# Tuning a minibinder against SH3 domain-binding glutamic acid-rich-like protein 3

The target is SH3 domain-binding glutamic acid-rich-like protein 3.

Target sequence: MSIKLYYTTVTASREVKSQQAEVMRILESKSIRYELIDISVGGAIRDEMRSKSGNPTAIPPQIFNEDQYCGNYEMFTEAVEADTVEQFLKIA

Starting binder sequence: SEPEDKRALRATDVVFRLLGRALDALYEIEAAGEALLRAGIDTPETYELLRTVQEGKATLRVMSRAVAAIDDELERREREYRRARGEPQ

This is the structural model for those sequences.
Amino acid sequence: MSIKLYYTTVTASREVKSQQAEVMRILESKSIRYELIDISVGGAIRDEMRSKSGNPTAIPPQIFNEDQYCGNYEMFTEAVEADTVEQFLKIA
Amino acid sequence: SEPEDKRALRATDVVFRLLGRALDALYEIEAAGEALLRAGIDTPETYELLRTVQEGKATLRVMSRAVAAIDDELERREREYRRARGEPQ
């Protein structure tokens, strides 16, 4: 079981930069291990993120448990506010 | 100062946006180069195009790290300014 965070080093807005940092900070604060996948490395990686999320215009951050889509930043923050992050990540 | 910080935030916004568009363009060039290979156009220039695209992406990542660090510094200055004046975060 592996949490994967699709992100980008080349952020197109301060908002994306901040959102990615927030997701990482929260996962680390909860001691949740995760793997970073940088879509700026190649278009194929970006296409993979979009295909697996079912959204052809998806932008980072996008969160997965192995190949299962968990959600985007908005869904993640809703889970944080409801104290259901482990359920969101499909590890509880 | 606050007016200079607002200009700096606007400038970093511009850089973020343009780097994102530049990466999109490099993805399109990469896809076109791959299409050339599939069409049998596998000359040294085709490989040079694809090689230099990777160098371009690496350069964009360097630029992105730099602007992200600048943005972090602007955020730090704003927090320090508010703390010195007793304002909430």

Every structure and binding outcome here is a computed prediction, with no experimental measurement behind it.

## 1. Binder positions 16 and 62

The variant with tyrosine in place of Phe16 and alanine in place of Val62 is predicted to bind less tightly than the starting design, which remains the baseline. On the binder's first helix, either ring at position 16 rests against target Ser13, Arg14 and Lys17. Position 62, on the second helix, has no lasting target contact in either form. Binder Ser64 trades its packing against target Thr9 for a hydrogen bond to that residue's backbone. This variant alone cannot assign the loss to either replacement.

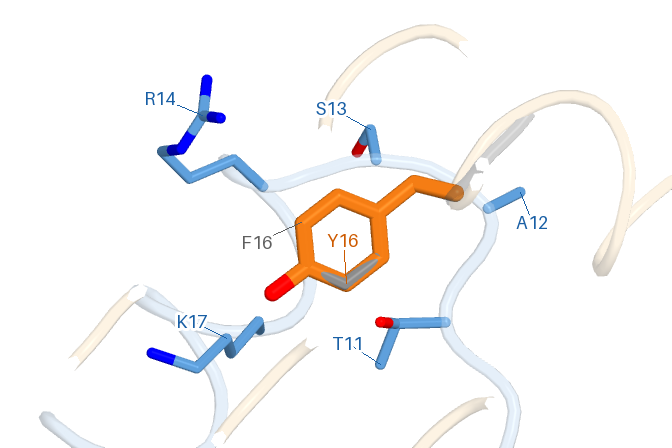
Tyrosine (orange) in place of binder Phe16 (gray), with target Thr11, Ala12, Ser13, Arg14 and Lys17 in blue. Dashes in these pictures mark polar contacts in a single prediction; the discussion ignores those that don't recur across predictions.

## 2. Binder position 16

The variant with only tyrosine in place of Phe16 is computed to bind far worse and is dropped. The ring still meets target Ser13 and Arg14 but loses Lys17, and binder Ser64 makes the same trade as before. Tyrosine adds just a hydroxyl, so this site probably prefers a wholly nonpolar ring. Why the loss is milder alongside binder Ala62 is unclear.

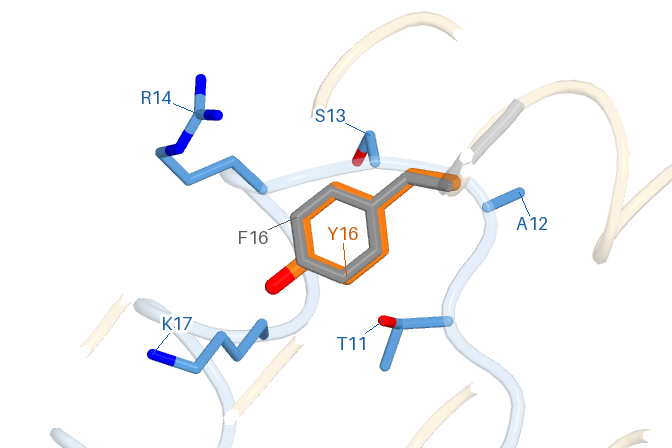
Tyrosine in place of binder Phe16, beside target Ser13, Arg14 and Lys17.

## 3. Binder position 15

Isoleucine in place of Val15 brings no predicted gain or loss, and the baseline stands. Although next to binder Phe16, neither side chain engages the target steadily. Consecutive residues in a helix point about a hundred degrees apart, so neighbours can have very different roles.

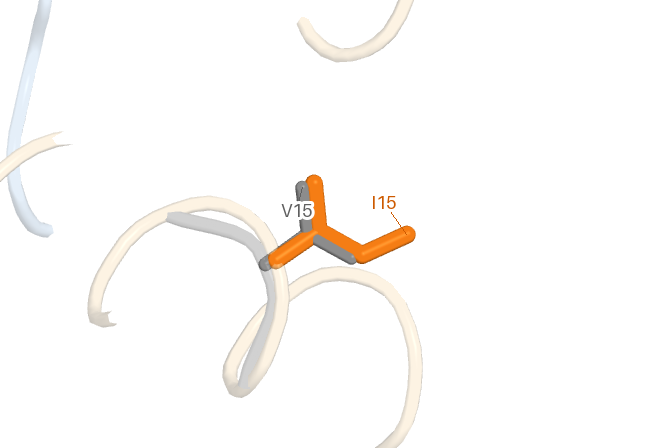
Isoleucine in place of binder Val15, with no target residue near enough to draw.

## 4. Binder position 8

With glycine in place of Ala8, predicted affinity stays level, so alanine remains. Neither residue makes a stable target contact from this early part of the first helix. Elsewhere, binder Leu9 gains packing against target Arg14, and binder Glu75 a salt bridge to target Lys17, without evident benefit.

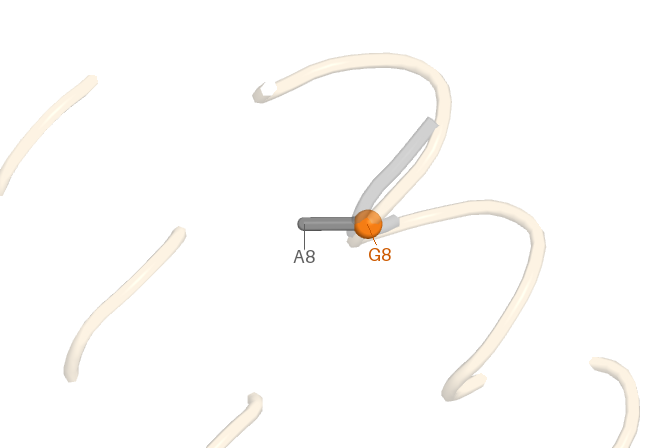
Glycine in place of binder Ala8, with no target residue in drawing range.

## 5. Binder positions 16 and 17

Glutamate in place of Phe16, together with phenylalanine in place of Arg17, greatly hurts predicted binding, and both are discarded. In the baseline, binder Phe16 covers target Ser13, Arg14 and Lys17, while the backbones of binder Arg17 and target Ala12 share a hydrogen bond. The variant cannot be placed reliably on the target, so its contacts are unknown. Losing the ring at 16 is a plausible cause, though either replacement could contribute.

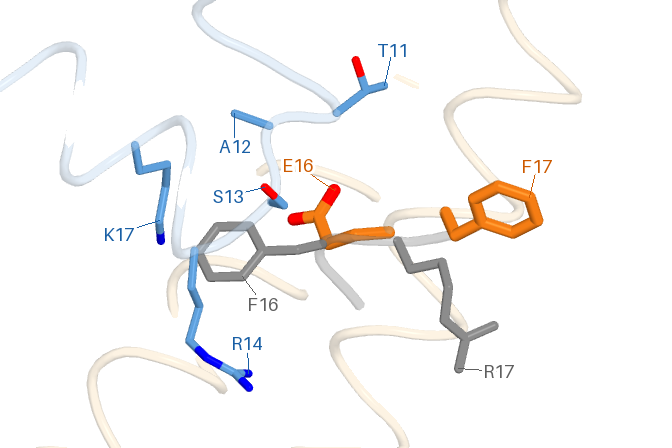
Glutamate and phenylalanine in place of binder Phe16 and Arg17, near target Ala12, Ser13, Arg14 and Lys17.

## 6. Binder position 23

Taken alone, histidine in place of Leu23 is expected to bind about as tightly as the baseline, which keeps leucine. Both side chains reach from the first helix to target Val10 and Ser40, and histidine adds a hydrogen bond to the Ser40 backbone. That bond may only repay the cost of taking a polar group out of water.

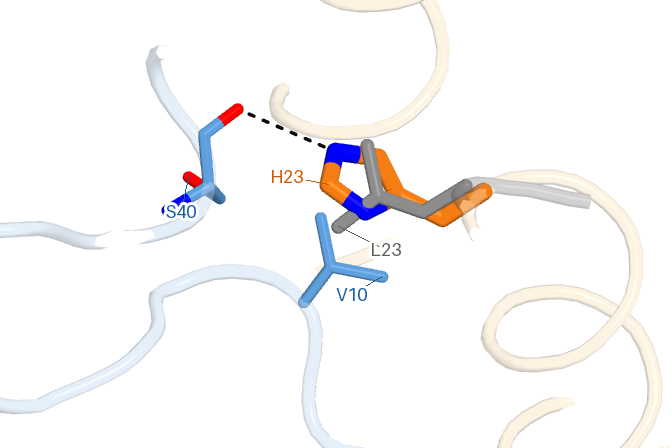
Histidine in place of binder Leu23, beside target Val10 and Ser40.

## 7. Binder positions 16 and 19

The variant with arginine in place of Phe16 and isoleucine in place of Leu19 is predicted to bind far worse and is set aside. No trustworthy bound arrangement emerges. Binder Leu19 only grazes target Val10 in the baseline, so suspicion falls on position 16, where arginine removes the ring and would bring positive charge toward target Arg14 and Lys17. The pairing leaves this unproven.

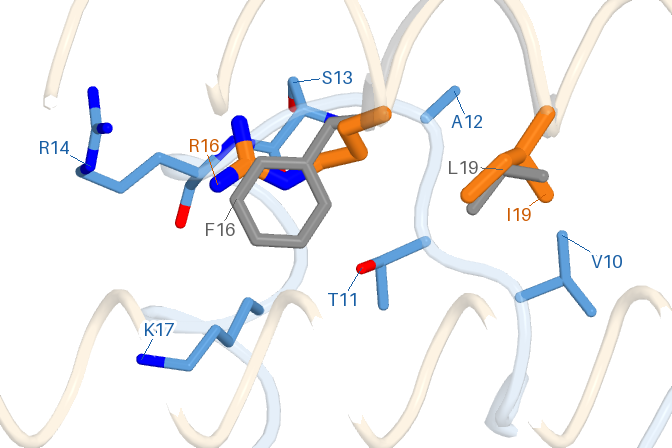
Arginine and isoleucine in place of binder Phe16 and Leu19, overlaid on the earlier design's pose near target Val10, Arg14 and Lys17.

## 8. Binder positions 24 and 27

The variant with glutamate in place of Asp24 and isoleucine in place of Tyr27 is a keeper: it is predicted to bind better and becomes the baseline. Both positions lie on the first helix. Binder Asp24 forms a salt bridge with target Arg46, whereas Glu24 has no steady partner here. Binder Tyr27 hydrogen-bonds to the backbone of target Ile39 and lies against Gly42, Gly43 and Arg46; isoleucine retains only the Gly43 contact. These sparser contacts do not explain the gain, and neither replacement can be credited separately.

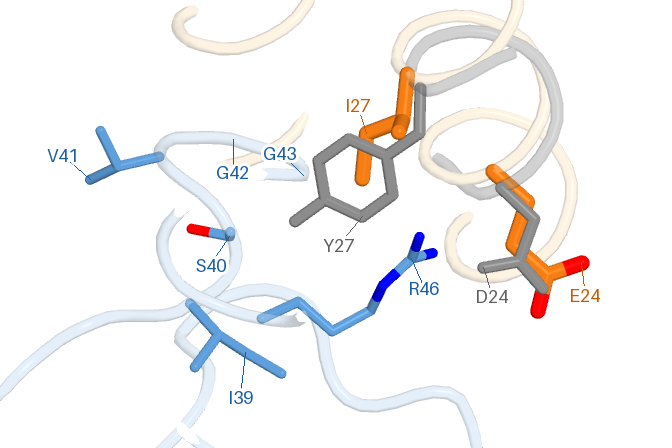
Isoleucine and glutamate in place of binder Tyr27 and Asp24, near target Ile39, Gly42, Gly43 and Arg46.

## 9. Binder position 34

With lysine in place of Glu34, computed affinity holds level, and the baseline is unchanged. Neither residue keeps a contact with the target, which probably explains why this first-helix position tolerates a reversal of charge.

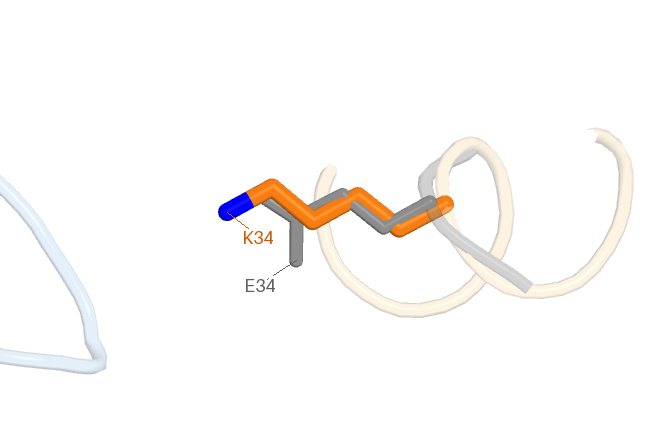
Lysine in place of binder Glu34, with no target residue close enough to show.

## 10. Binder positions 23 and 68

Tryptophan in place of Leu23, with valine in place of Ala68, is neutral for predicted binding, and neither is kept. Tryptophan preserves the packing against target Val10 and Ser40, reaches Arg46 and hydrogen-bonds to the Ser40 backbone. On the second helix, valine touches target Lys17 as alanine does. Binder Phe16 also reaches target Thr11, while binder Glu24 and Glu75 gain salt bridges to target Arg46 and Lys17, respectively. A busier interface need not be a better one.

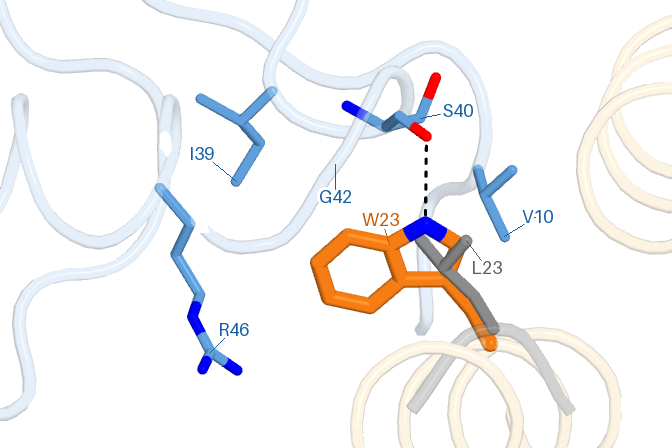
Tryptophan in place of binder Leu23, beside target Val10, Ser40 and Arg46.

## 11. Binder position 9

On its own, tyrosine in place of Leu9 is modelled as binding about as tightly as the baseline, so leucine stays. The hydrogen bond from this residue's backbone to target Arg14 survives, as it needs no particular side chain. The ring adds packing against that arginine, to no clear advantage.

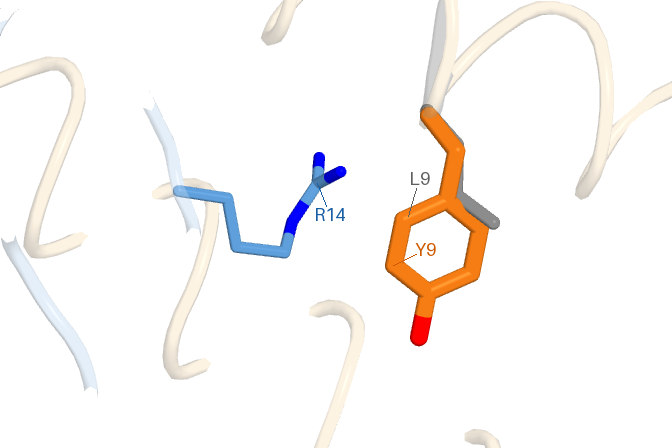
Tyrosine in place of binder Leu9, next to target Arg14.

## 12. Binder position 27

The variant with phenylalanine in place of Ile27 is predicted to bind better and becomes the baseline. Where isoleucine meets only target Gly43, phenylalanine spreads across Ser40, Gly42, Gly43 and Arg46. Glycines leave their backbone exposed, offering a surface that plausibly suits a flat ring. The original tyrosine has such a ring too, but it is only seen alongside binder Asp24, so the effect of its hydroxyl remains unresolved.

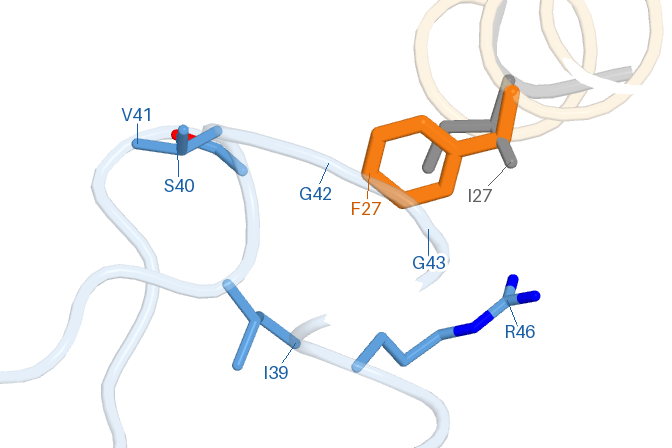
Phenylalanine in place of binder Ile27, with target Ser40, Gly42, Gly43 and Arg46.

## 13. Binder position 3

Alanine in place of Pro3 yields neither gain nor loss in computed binding and is not adopted. Neither residue holds on to the target. Proline disrupts the middle of a helix but is usually comfortable in its opening turn, so there may be little strain to relieve here.

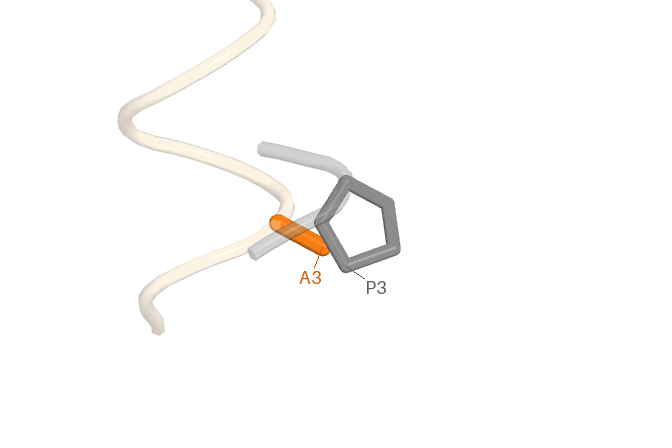
Alanine in place of binder Pro3, with the target too distant to draw.

## 14. Binder position 60

With serine in place of Leu60, predicted affinity stays about level, and leucine is retained. Both side chains merely brush target Val10 from the second helix, a contact apparently too marginal for size or polarity to matter much.

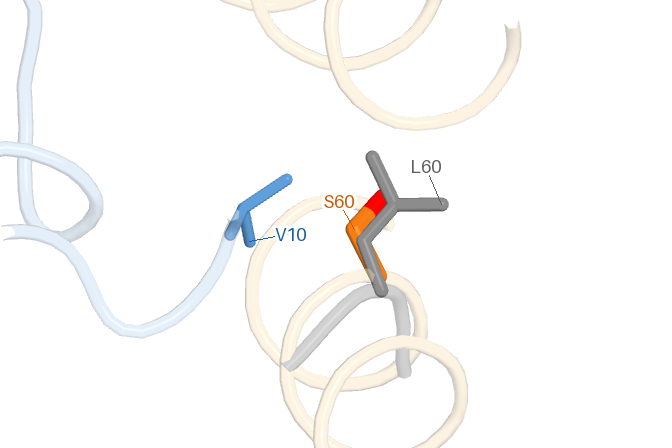
Serine in place of binder Leu60, near target Val10.

## 15. Binder positions 57 and 71

Tryptophan in place of Lys57, with histidine in place of Asp71, severely hurts predicted binding, and both are dropped. On the second helix, position 57 exchanges a hydrogen bond to the backbone of target Val41 for packing against Val41 and Gly42. Binder Asp71 lies against target Arg14 and Lys17 and forms salt bridges with both; histidine keeps only the Arg14 packing.

Binder Leu9 and Thr12 also lose their hydrogen bonds to target Arg14, and binder Phe27 leaves target Ser40. New hydrogen bonds from binder Glu30 and Ser64 to the target backbone do not compensate. The missing negative charge is a likely cause, though it is not tested alone.

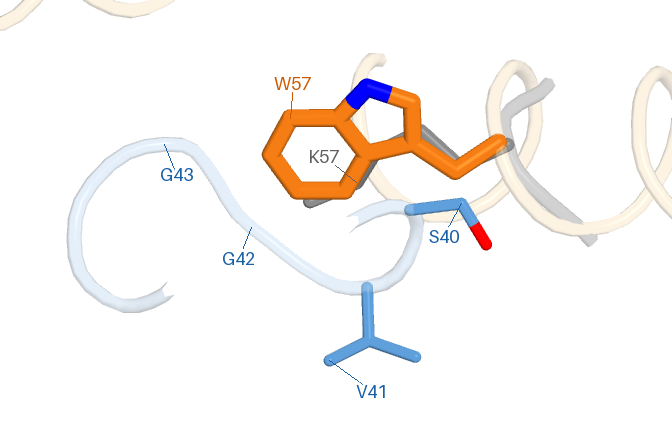
Tryptophan in place of binder Lys57, beside target Ser40, Val41, Gly42 and Gly43.

## 16. Binder positions 27 and 71

Taken together, tryptophan in place of Phe27 and asparagine in place of Asp71 are expected to give far weaker binding than the baseline, which stands. Tryptophan keeps phenylalanine's contacts and adds a hydrogen bond to the backbone of target Ser40, while binder Arg61 shifts its bond to that serine's side chain. Asparagine, shaped like aspartate but uncharged, touches and hydrogen-bonds to target Lys17, yet the salt bridges vanish.

Again, binder Leu9 and Thr12 release target Arg14. This recurrence suggests that binder Asp71 holds the arginine in position for them, although tryptophan may share the blame.

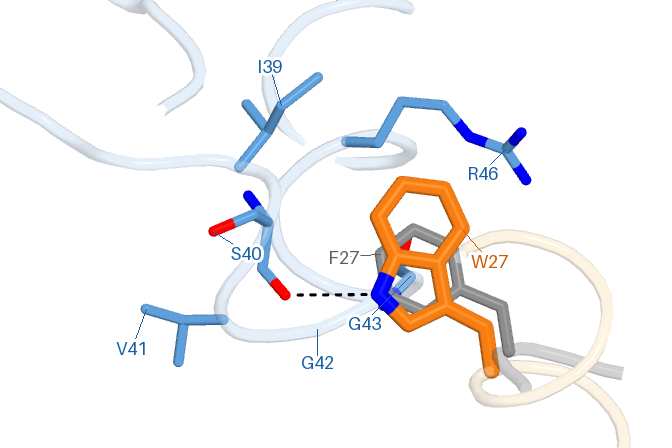
Tryptophan in place of binder Phe27, with target Ser40, Gly42, Gly43 and Arg46.

## 17. Binder position 16

The variant with serine in place of Phe16 is predicted to bind worse and is dropped. Serine gives up the ring's packing against target Ser13, Arg14 and Lys17, and only skims Thr11 and Ala12. Target Lys17 gains a hydrogen bond with the backbone of binder Ala68 but loses its packing with binder Asp71. Read alongside the other variants at 16, this suggests that the site needs both bulk and nonpolar character.

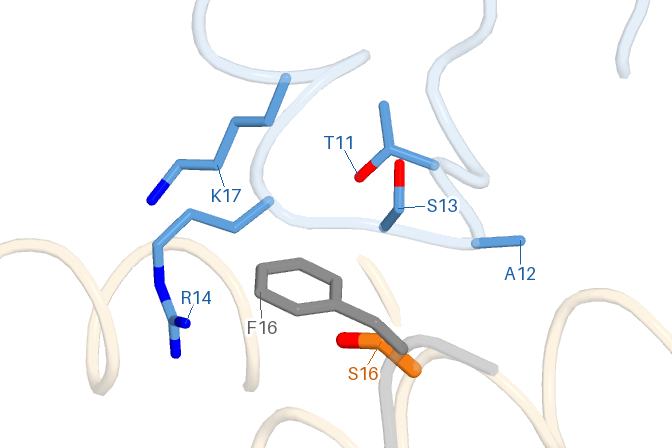
Serine in place of binder Phe16, near target Thr11, Ala12, Ser13, Arg14 and Lys17.

## The final design and what the target wants

The best design is variant 12, carrying glutamate in place of Asp24 and phenylalanine in place of Tyr27. It is predicted to bind far better than the start, with a confidently modelled interface.

Final binder sequence: SEPEDKRALRATDVVFRLLGRALEALFEIEAAGEALLRAGIDTPETYELLRTVQEGKATLRVMSRAVAAIDDELERREREYRRARGEPQ

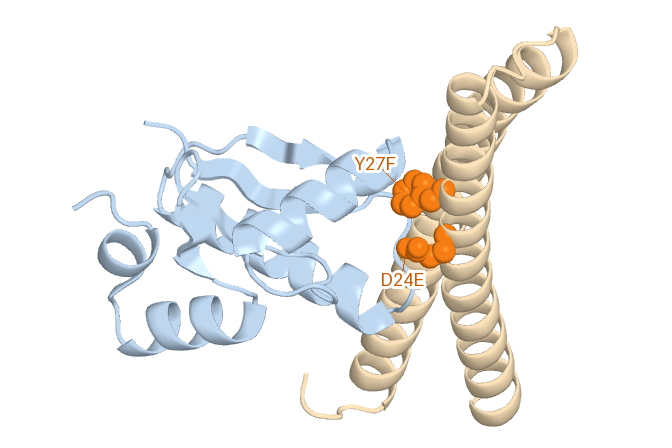
The whole final complex, with the target pale blue, the binder pale orange and the side chains that differ from the start as orange spheres.

Around target Arg14 and Lys17, the predictions favor a nonpolar ring accompanied by negative charge. Binder Phe16 supplies the packing, and binder Asp71 forms salt bridges with both residues. In support, binder Asp13 pairs with target Arg14 and binder Asp72 with target Lys17, though neither is varied here.

Over target Ser40, Gly42, Gly43 and Arg46, the predictions favor phenylalanine at binder position 27. Beside it, binder Glu24 forms a salt bridge with target Arg46 in the final model, although that contact comes and goes between variants. Binder Leu23, Lys57, Arg61, Ser64 and Arg65 together cover target Thr9, Val10, Ser40 and Val41, with position 23 accepting leucine, histidine or tryptophan.

The predictions argue against small, polar or charged residues at binder position 16, even tyrosine. Less certainly, because the evidence comes from paired replacements, they argue against removing the charge at 71. They show little reward for single replacements away from the interface, or for adding hydrogen bonds for their own sake.